The most distinctive residue at this site is a loop tryptophan, with several of the binder's side chains gathered around it. It belongs to a B30.2/SPRY domain-containing protein from Callorhinchus milii, and the starting design is a helical minibinder of 87 residues.

Target: MRRVISPAPAAMTLDPSTANPYLTLNEELTSAQYSFSPRQRPDSPRRFDFCACVLGSERISSGRHYWEVEVGGQTDWDIGVASADSDCLGWIVMTPENGFYTFGHVEEARVGVYVDHEVGQVSFYSADSGCHLHTLNGCFSGPLLPFYYPSADTTAPPLTLCHH

Starting design: QSVYKKMSLKEMMKWLRENAGKKFKKILKKYAKKYSKKIYEALEEFEGSEDEEIAFMINLAFLLGKKLRGKYGSMDAFLEKFMSEVQ

Backbone model:
Amino acid sequence: MRRVISPAPAAMTLDPSTANPYLTLNEELTSAQYSFSPRQRPDSPRRFDFCACVLGSERISSGRHYWEVEVGGQTDWDIGVASADSDCLGWIVMTPENGFYTFGHVEEARVGVYVDHEVGQVSFYSADSGCHLHTLNGCFSGPLLPFYYPSADTTAPPLTLCHH
Amino acid sequence: QSVYKKMSLKEMMKWLRENAGKKFKKILKKYAKKYSKKIYEALEEFEGSEDEEIAFMINLAFLLGKKLRGKYGSMDAFLEKFMSEVQ
């Protein structure tokens, strides 16, 4: 297996215009936490309305990208990327066929997300150990946006984008 | 089975208010009681308008689908089963 030297982790931010009303974002736009008390937000074609999700503000159109997310050891989060033209409205089936490349279901404190746009890969790593967790493959014809779906546990730490 | 997948949030809220809101809430409580104490308590403790409650219930159904995707194979698979019981 060829060893890939990951780039230094990028300092990603959240795009508040896409955030579902049930997500509270911090002022720095680096954390999202589910709340049963929704925020009043204007309707938008880019705002998730059914799903308590939020997108990153960075557009990934080429090359290799790596960032880390603090997920706090819960198992009901998902992170990854979505095609920039993916639909945020209504009932979303979150599959690669619909432009969503996501991963969750593991007890990790911090997860690294790696994208190779040209190869068409999204890979997930334990940030603490460096172990590979999962890979999704696709054919990326356009930009990708980071994707975050925090835990529904309102007592869990917020999903936090790591800035090093 | 697929008609609700094409609805906007406003259309789904209207449909639930006019046709299936009581049954949707009943089915949601059933799954929440079995699988998520926090979601069940949040639904039981809800205070707000009927429209606010309907929007909240839709959001909770999706949170349950995320929580139960391992058991049902996918979030979509759970939500399809959920909606088949509502209808």
């Amino acid at each position: 297996m060829r060893r890939v030297i990951s780039p230094a982790p990028a300092a990603m931010t959240l795009d508040p215009s896409t955030a579902n009303p049930y997500l509270t974002l911090n002022e720095e736009l680096t954390s999202a936490q589910y709340s049963f008390s929704p925020r009043q937000r204007p309707d938008s074609p880019r705002r998730f309305d059914f799903c308590a999700c939020v997108l990153g503000s960075e557009r990934i159109s080429s090359g290799r990208h790596y960032w880390e997310v603090e997920v706090g050891g819960q198992t009901d989060w998902d992170i990854g990327v979505a095609s920039a033209d993916s639909d945020c409205l209504g009932w979303i089936v979150m599959t690669p066929e619909n432009g969503f490349y996501t991963f969750g279901h593991v007890e990790e404190a911090r997860v690294g997300v790696y994208v190779d746009h040209e190869v068409g890969q999204v890979s997930f790593y334990s940030a603490d150990s460096g172990c590979h967790l999962h890979t999704l493959n696709g054919c990326f014809s356009g930009p990708l946006l980071p994707f975050y779906y925090p835990s529904a546990d309102t007592t869990a730490p917020p999903l936090t984008l790591c800035h090093h | 089975q697929s008609v609700y997948k094409k609805m906007s949030l406003k259309e789904m809220m209207k449909w639930l208010r006019e046709n299936a809101g009581k049954k949707f809430k009943k089915i949601l409580k059933k799954y929440a009681k079995k699988y998520s104490k926090k979601i069940y308590e949040a639904l039981e403790e809800f205070e707000g308008s009927e429209d606010e409650e309907i929007a909240f219930m839709i959001n909770l159904a999706f949170l349950l689908g995320k929580k139960l995707r391992g058991k049902y194979g996918s979030m979509d698979a759970f939500l399809e089963k959920f909606m088949s019981e509502v209808q």

All structures here are computed, so read every effect on binding as a prediction. That tryptophan is target W91, and the mostly loop-built site also offers Y22, Y34, F36, F50 and Y149. Each design is made from, and compared with, the best so far, which I call the incumbent.

## Design 1: helix 3

Once I58L+F62W is made, the binder is predicted to grip the target far more loosely than the incumbent does. Binder L58 still meets target F50. W62 keeps the phenylalanine's contacts with target F50, C51 and W91 and adds packing and a hydrogen bond to Y149, which binder M75 loses. The larger ring may crowd its neighbours, but either substitution could be responsible.

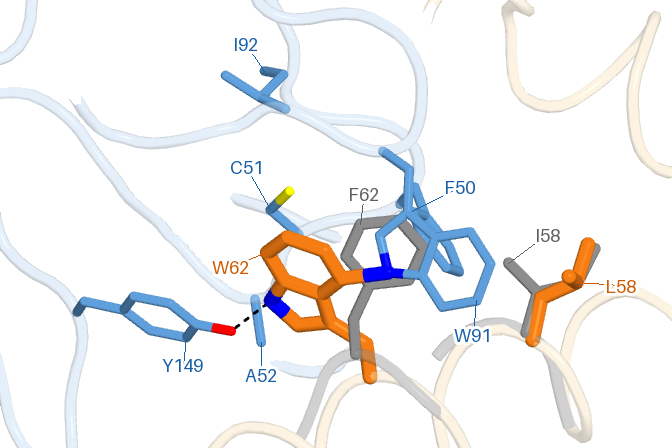
F62W and I58L near target F50, C51, W91 and Y149, with old side chains gray, new ones orange and target residues blue. Only one of the repeated predictions is pictured each time, with dashes for its possible hydrogen bonds; only those that persist from model to model count as bonds in the text.

## Design 2: helices 1 and 3

The predicted affinity conferred by M12F+L60F trails the incumbent's badly. In helix 1, F12 adds target W91 to the methionine's contact with F50, while F60 leaves target F36 for A152. Binder F56 also loses target Y22, and binder D76 its hydrogen bond to W91. The added bulk may shift how the helices sit.

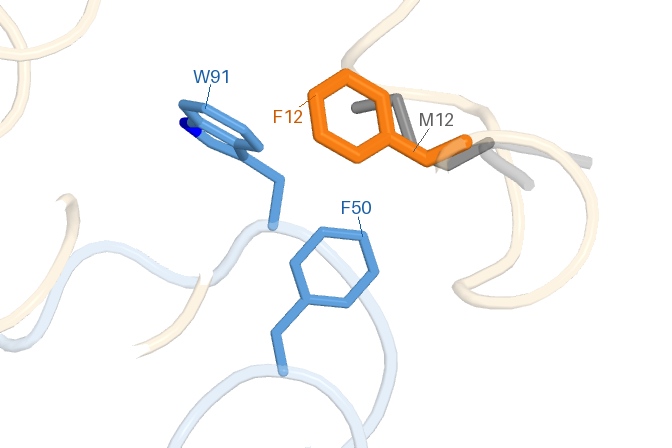
M12F beside target F50 and W91.

## Design 3: helices 1, 3 and 4

For the K10R+F56W+F62L+D76S variant, binding probably deteriorates sharply. The model cannot place this binder reliably, so there are no new contacts to read. Previously, binder F56 met target Y22 and F36, F62 met F50, C51 and W91, and D76 hydrogen-bonded to W91. Disturbing them together may be too much.

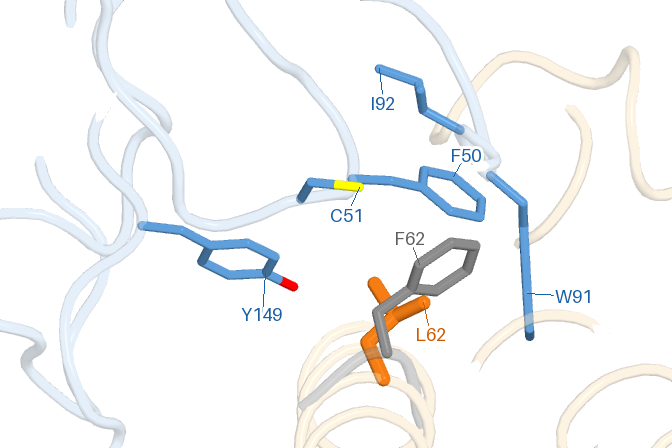
F62L with target F50, C51, W91 and Y149.

## Design 4: the N-terminal end

With K5E+L9F, the modelled grip is looser than the incumbent's. Binder E5 still lies against target W91, and F9 against D49 and F50, so the contacts don't explain the drop. Reversing a charge near an acidic site is one suspect, and the bulkier ring is another.

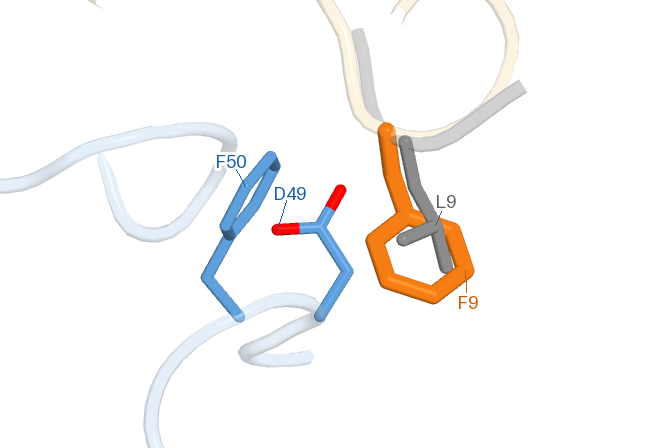
L9F beside target D49 and F50.

## Design 5: helices 2 and 4

A42G+L79Y+E80Y+M83I gives a predicted affinity far below the incumbent's. No trustworthy binding arrangement emerges. Glycine removes the methyl group that rested on target F36 and tends to destabilize helices, while the other substitutions remodel the helix 4 face next to target W91. Their effects cannot be separated.

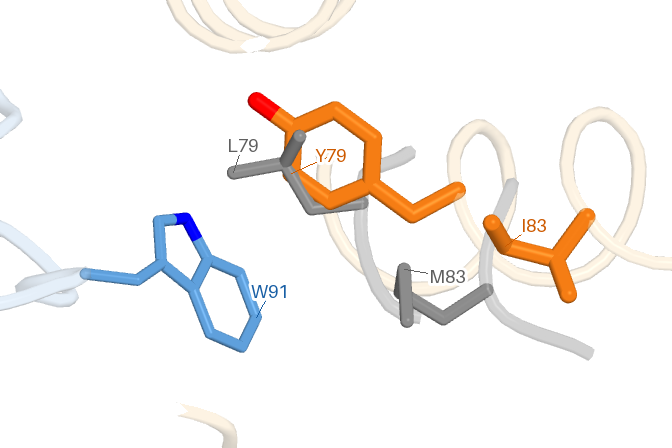
L79Y and M83I with target W91.

## Design 6: helices 1, 3 and 4

For K10R+A55L+K66H+D76K, binding is expected to deteriorate greatly. Binder K66 hydrogen-bonded to the backbone of target D76, Y149 and P150. The shorter histidine keeps the D76 bond and the packing on Y149, and gains W77 and a bond to D78. Binder K76 trades the aspartate's W91 hydrogen bond for contact with target V93. R10 and L55 remain peripheral, so the reworked polar contacts are plausible, unproven culprits.

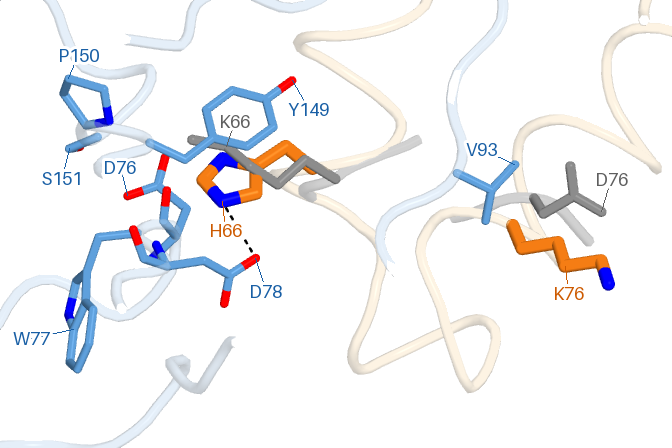
K66H and D76K among target D76, W77, D78, V93 and Y149.

## Design 7: helices 1 and 3

Once L9I+I58V is made, the binder should, by the model, grip about as tightly as the incumbent. Binder I9 retains target D49 and F50, and V58 retains F50, suggesting that this patch accepts similar aliphatic side chains. Binder D76 loses its hydrogen bond to target W91, so that bond looks dispensable. The pair is not kept.

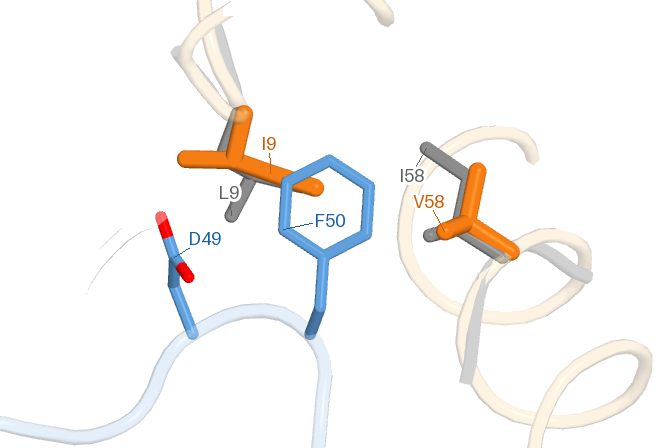
L9I and I58V against target D49 and F50.

## Design 8: helices 3 and 4

The computed affinity of F56L+L79Y roughly equals the incumbent's. Binder L56 gives up target F36 but stays on Y22, now also hydrogen-bonding to it through its own backbone. Y79 covers target W91 as leucine did, which suggests that tyrosine here does not by itself explain design 5. The starting design remains the incumbent.

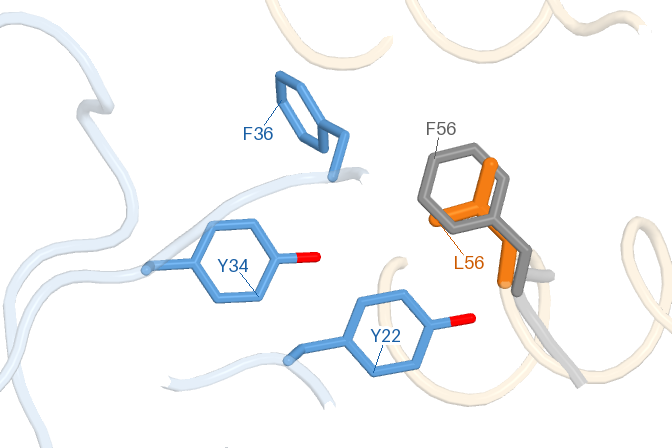
F56L near target Y22, Y34 and F36.

## Design 9: helices 1 and 4

For K10H+L79N, binding probably weakens. Neither residue at binder position 10 holds a steady contact, while N79 still touches target W91. A small polar amide is presumably a poorer cover for an indole than leucine or tyrosine, though K10H may contribute.

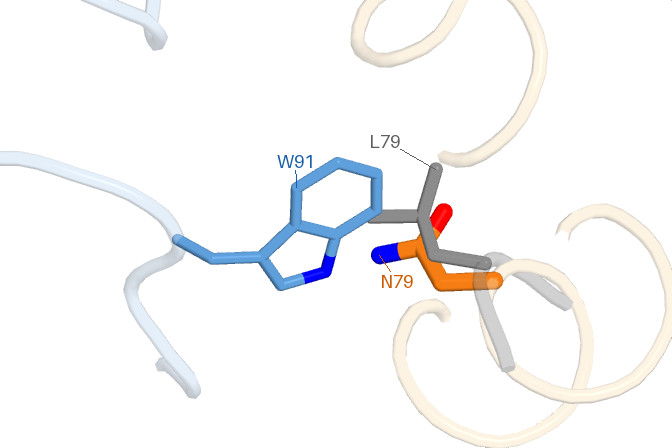
L79N beside target W91.

## Design 10: across the binder

With S8M+K38Y+F56Y+M83A, the predicted grip is much looser than the incumbent's. In helix 2, Y38 exchanges a salt bridge to target D153 and a hydrogen bond to T155 for packing on F36 and T155. Y56 keeps target Y22 and bonds to the F36 backbone. M8 has no steady partner, A83 no longer reaches target W91, and binder L9 moves from D49 and F50 to W91. The cost may be spread across these changes.

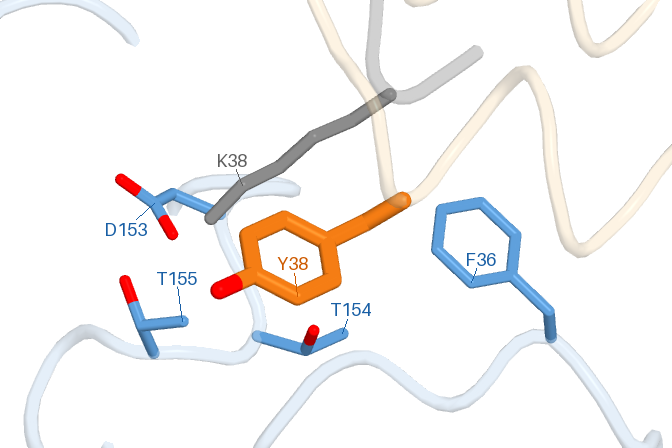
K38Y near target F36, D153, T154 and T155.

## Design 11: helices 2 and 3

The expected affinity of A42N+R69Y falls well short of the incumbent's. Binder R69 made a salt bridge to target D78 and hydrogen bonds to H105 and the W77 backbone, whereas tyrosine only rests on H105. Binder K66 picks up D78, apparently without compensating. Losing the arginine is an appealing explanation, but N42 also puts a polar group against target F36.

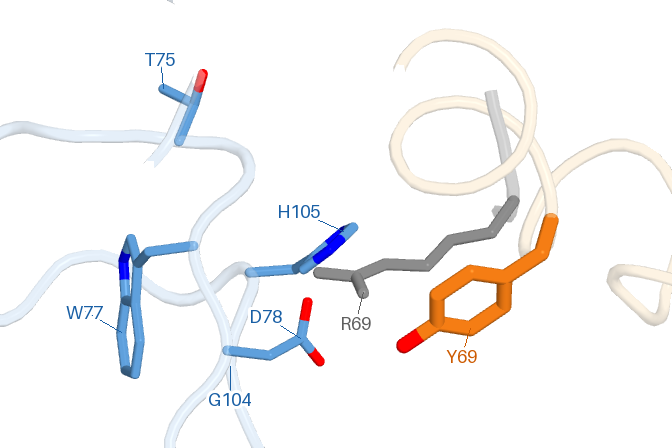
R69Y near target W77, D78 and H105.

## Design 12: helices 3 and 4

For I58L+N59T+L63M+L79F, predicted binding deteriorates substantially. Binder T59 keeps target Y22 but loses the asparagine's packing and hydrogen bond with Y34, and L58 now only grazes F50. M63 adds target F36 to Y34 and A152, while F79 stays on W91. Binder K38 also loses its D153 salt bridge. I58L appears in design 1 too, but is never tested alone.

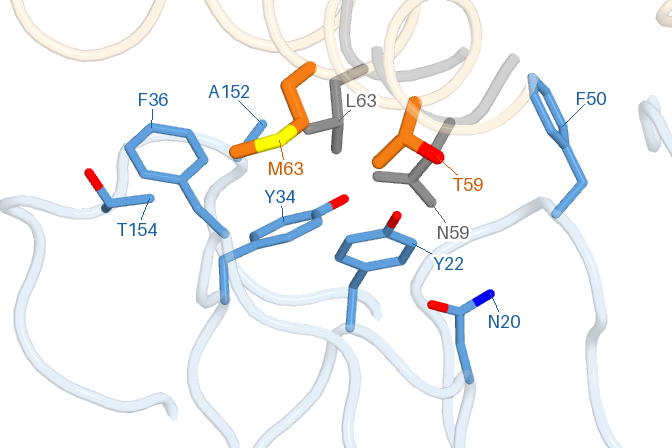
L63M and N59T among target Y22, Y34, F36 and A152.

## Design 13: helix 2

Once K38Q+I39H is made, the binder is predicted to grip more tightly than the incumbent. Binder Q38 replaces the lysine's salt bridge and T155 bond with hydrogen bonds to target D153 and T154, including the T154 backbone, and also touches F36. Where I39 had no steady partner, H39 lies against target F36 and A152 and bonds to the A152 backbone. These compact polar groups seem well matched to the loop, even though binder N59 loses its bond to target Y34. Both substitutions carry forward in the new incumbent.

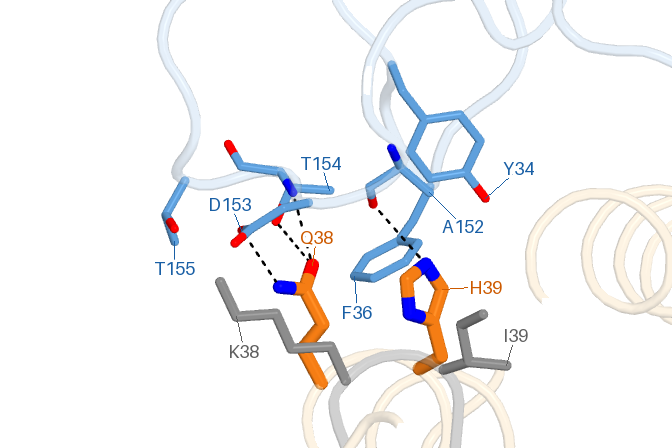
K38Q and I39H beside target F36, A152, D153 and T154.

## Design 14: across the binder

The modelled affinity conferred by K5R+A55E+L63N+M75Q exceeds the new incumbent's. Binder Q75 hydrogen-bonds to target Y149, which methionine was only brushing. R5 keeps target W91, N63 keeps Y34 and A152, and E55 remains at the fringe of Y22. Binder N59 recovers its Y34 bond and K66 gains a salt bridge to target D78, though H39 loses A152. Amides may suit these tyrosines, but the credit belongs to the set, which carries forward.

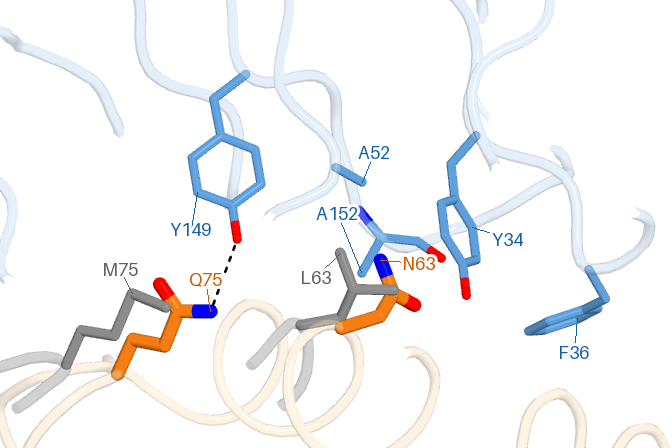
L63N and M75Q near target Y34, Y149 and A152.

## Design 15: helices 1 and 3

For the A32L+K66F variant, binding probably improves. Binder F66 gives up the lysine's salt bridge to target D78 and its bond to the D76 backbone, and instead lies against D76, W77, D78 and Y149. Binder H39 regains target A152. A broad nonpolar ring may fill this spot better than lysine or histidine, although the histidine came with other changes. Position 32 has no steady target contact either way, but leucine could help indirectly through the fold. Both substitutions are kept.

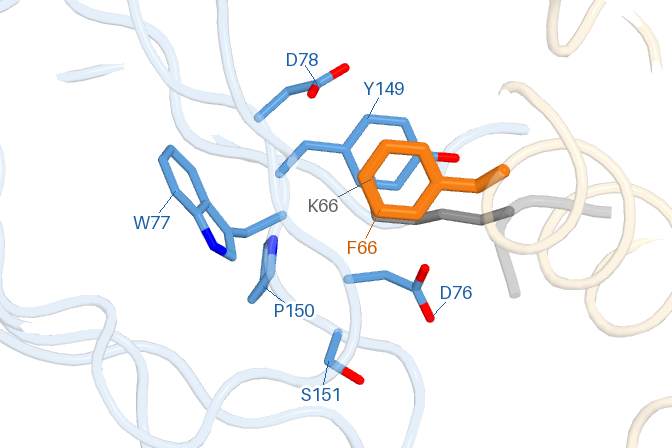
K66F against target D76, W77, D78 and Y149.

## What the target wants

Design 15 is the best overall, with a confidently modelled interface and predicted binding far better than the start's. It carries K5R+A32L+K38Q+I39H+A55E+L63N+K66F+M75Q.

Final design: QSVYRKMSLKEMMKWLRENAGKKFKKILKKYLKKYSKQHYEALEEFEGSEDEEIEFMINLAFNLGFKLRGKYGSQDAFLEKFMSEVQ

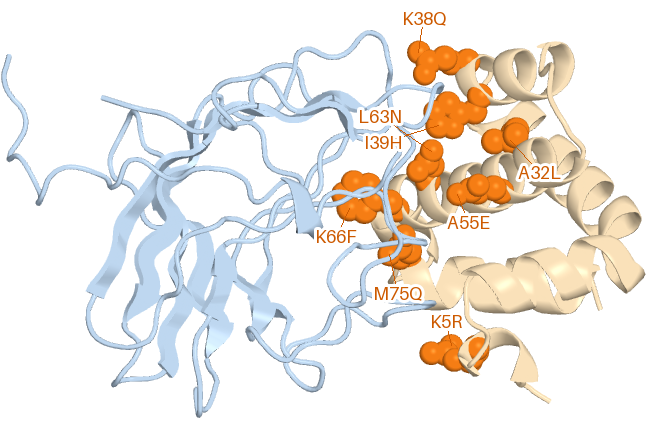
The whole final complex, with the target pale blue, the binder pale orange and side chains that differ from the start as orange spheres.

The predictions favor largely hydrophobic cover for the target's exposed rings. Binder Y4, R5, F62, L79 and M83 surround W91, while L9, M12 and F62 cover F50, and A42 and F56 meet F36. There is some latitude, since I9 with V58, and L56 with Y79, are tolerated as pairs.

Elsewhere they favor well-placed hydrogen bonding: binder Q38 and H39 at the target's A152 to T154 loop, N59 and N63 at Y34, and Q75 at Y149. Beside target W77 and Y149, the preferred design puts phenylalanine at binder position 66, while K67 and R69 supply positive charge for target D76, with R69 also reaching D78.

The changes to be wary of are bulkier side chains at binder positions 9, 12, 60 and 62, shrinking 79 or 83, replacing A42, and losing N59 or R69. Each was tested alongside other substitutions, so these warnings are inferences. Extra contacts alone, as with W62 or M63, do not guarantee better predicted binding.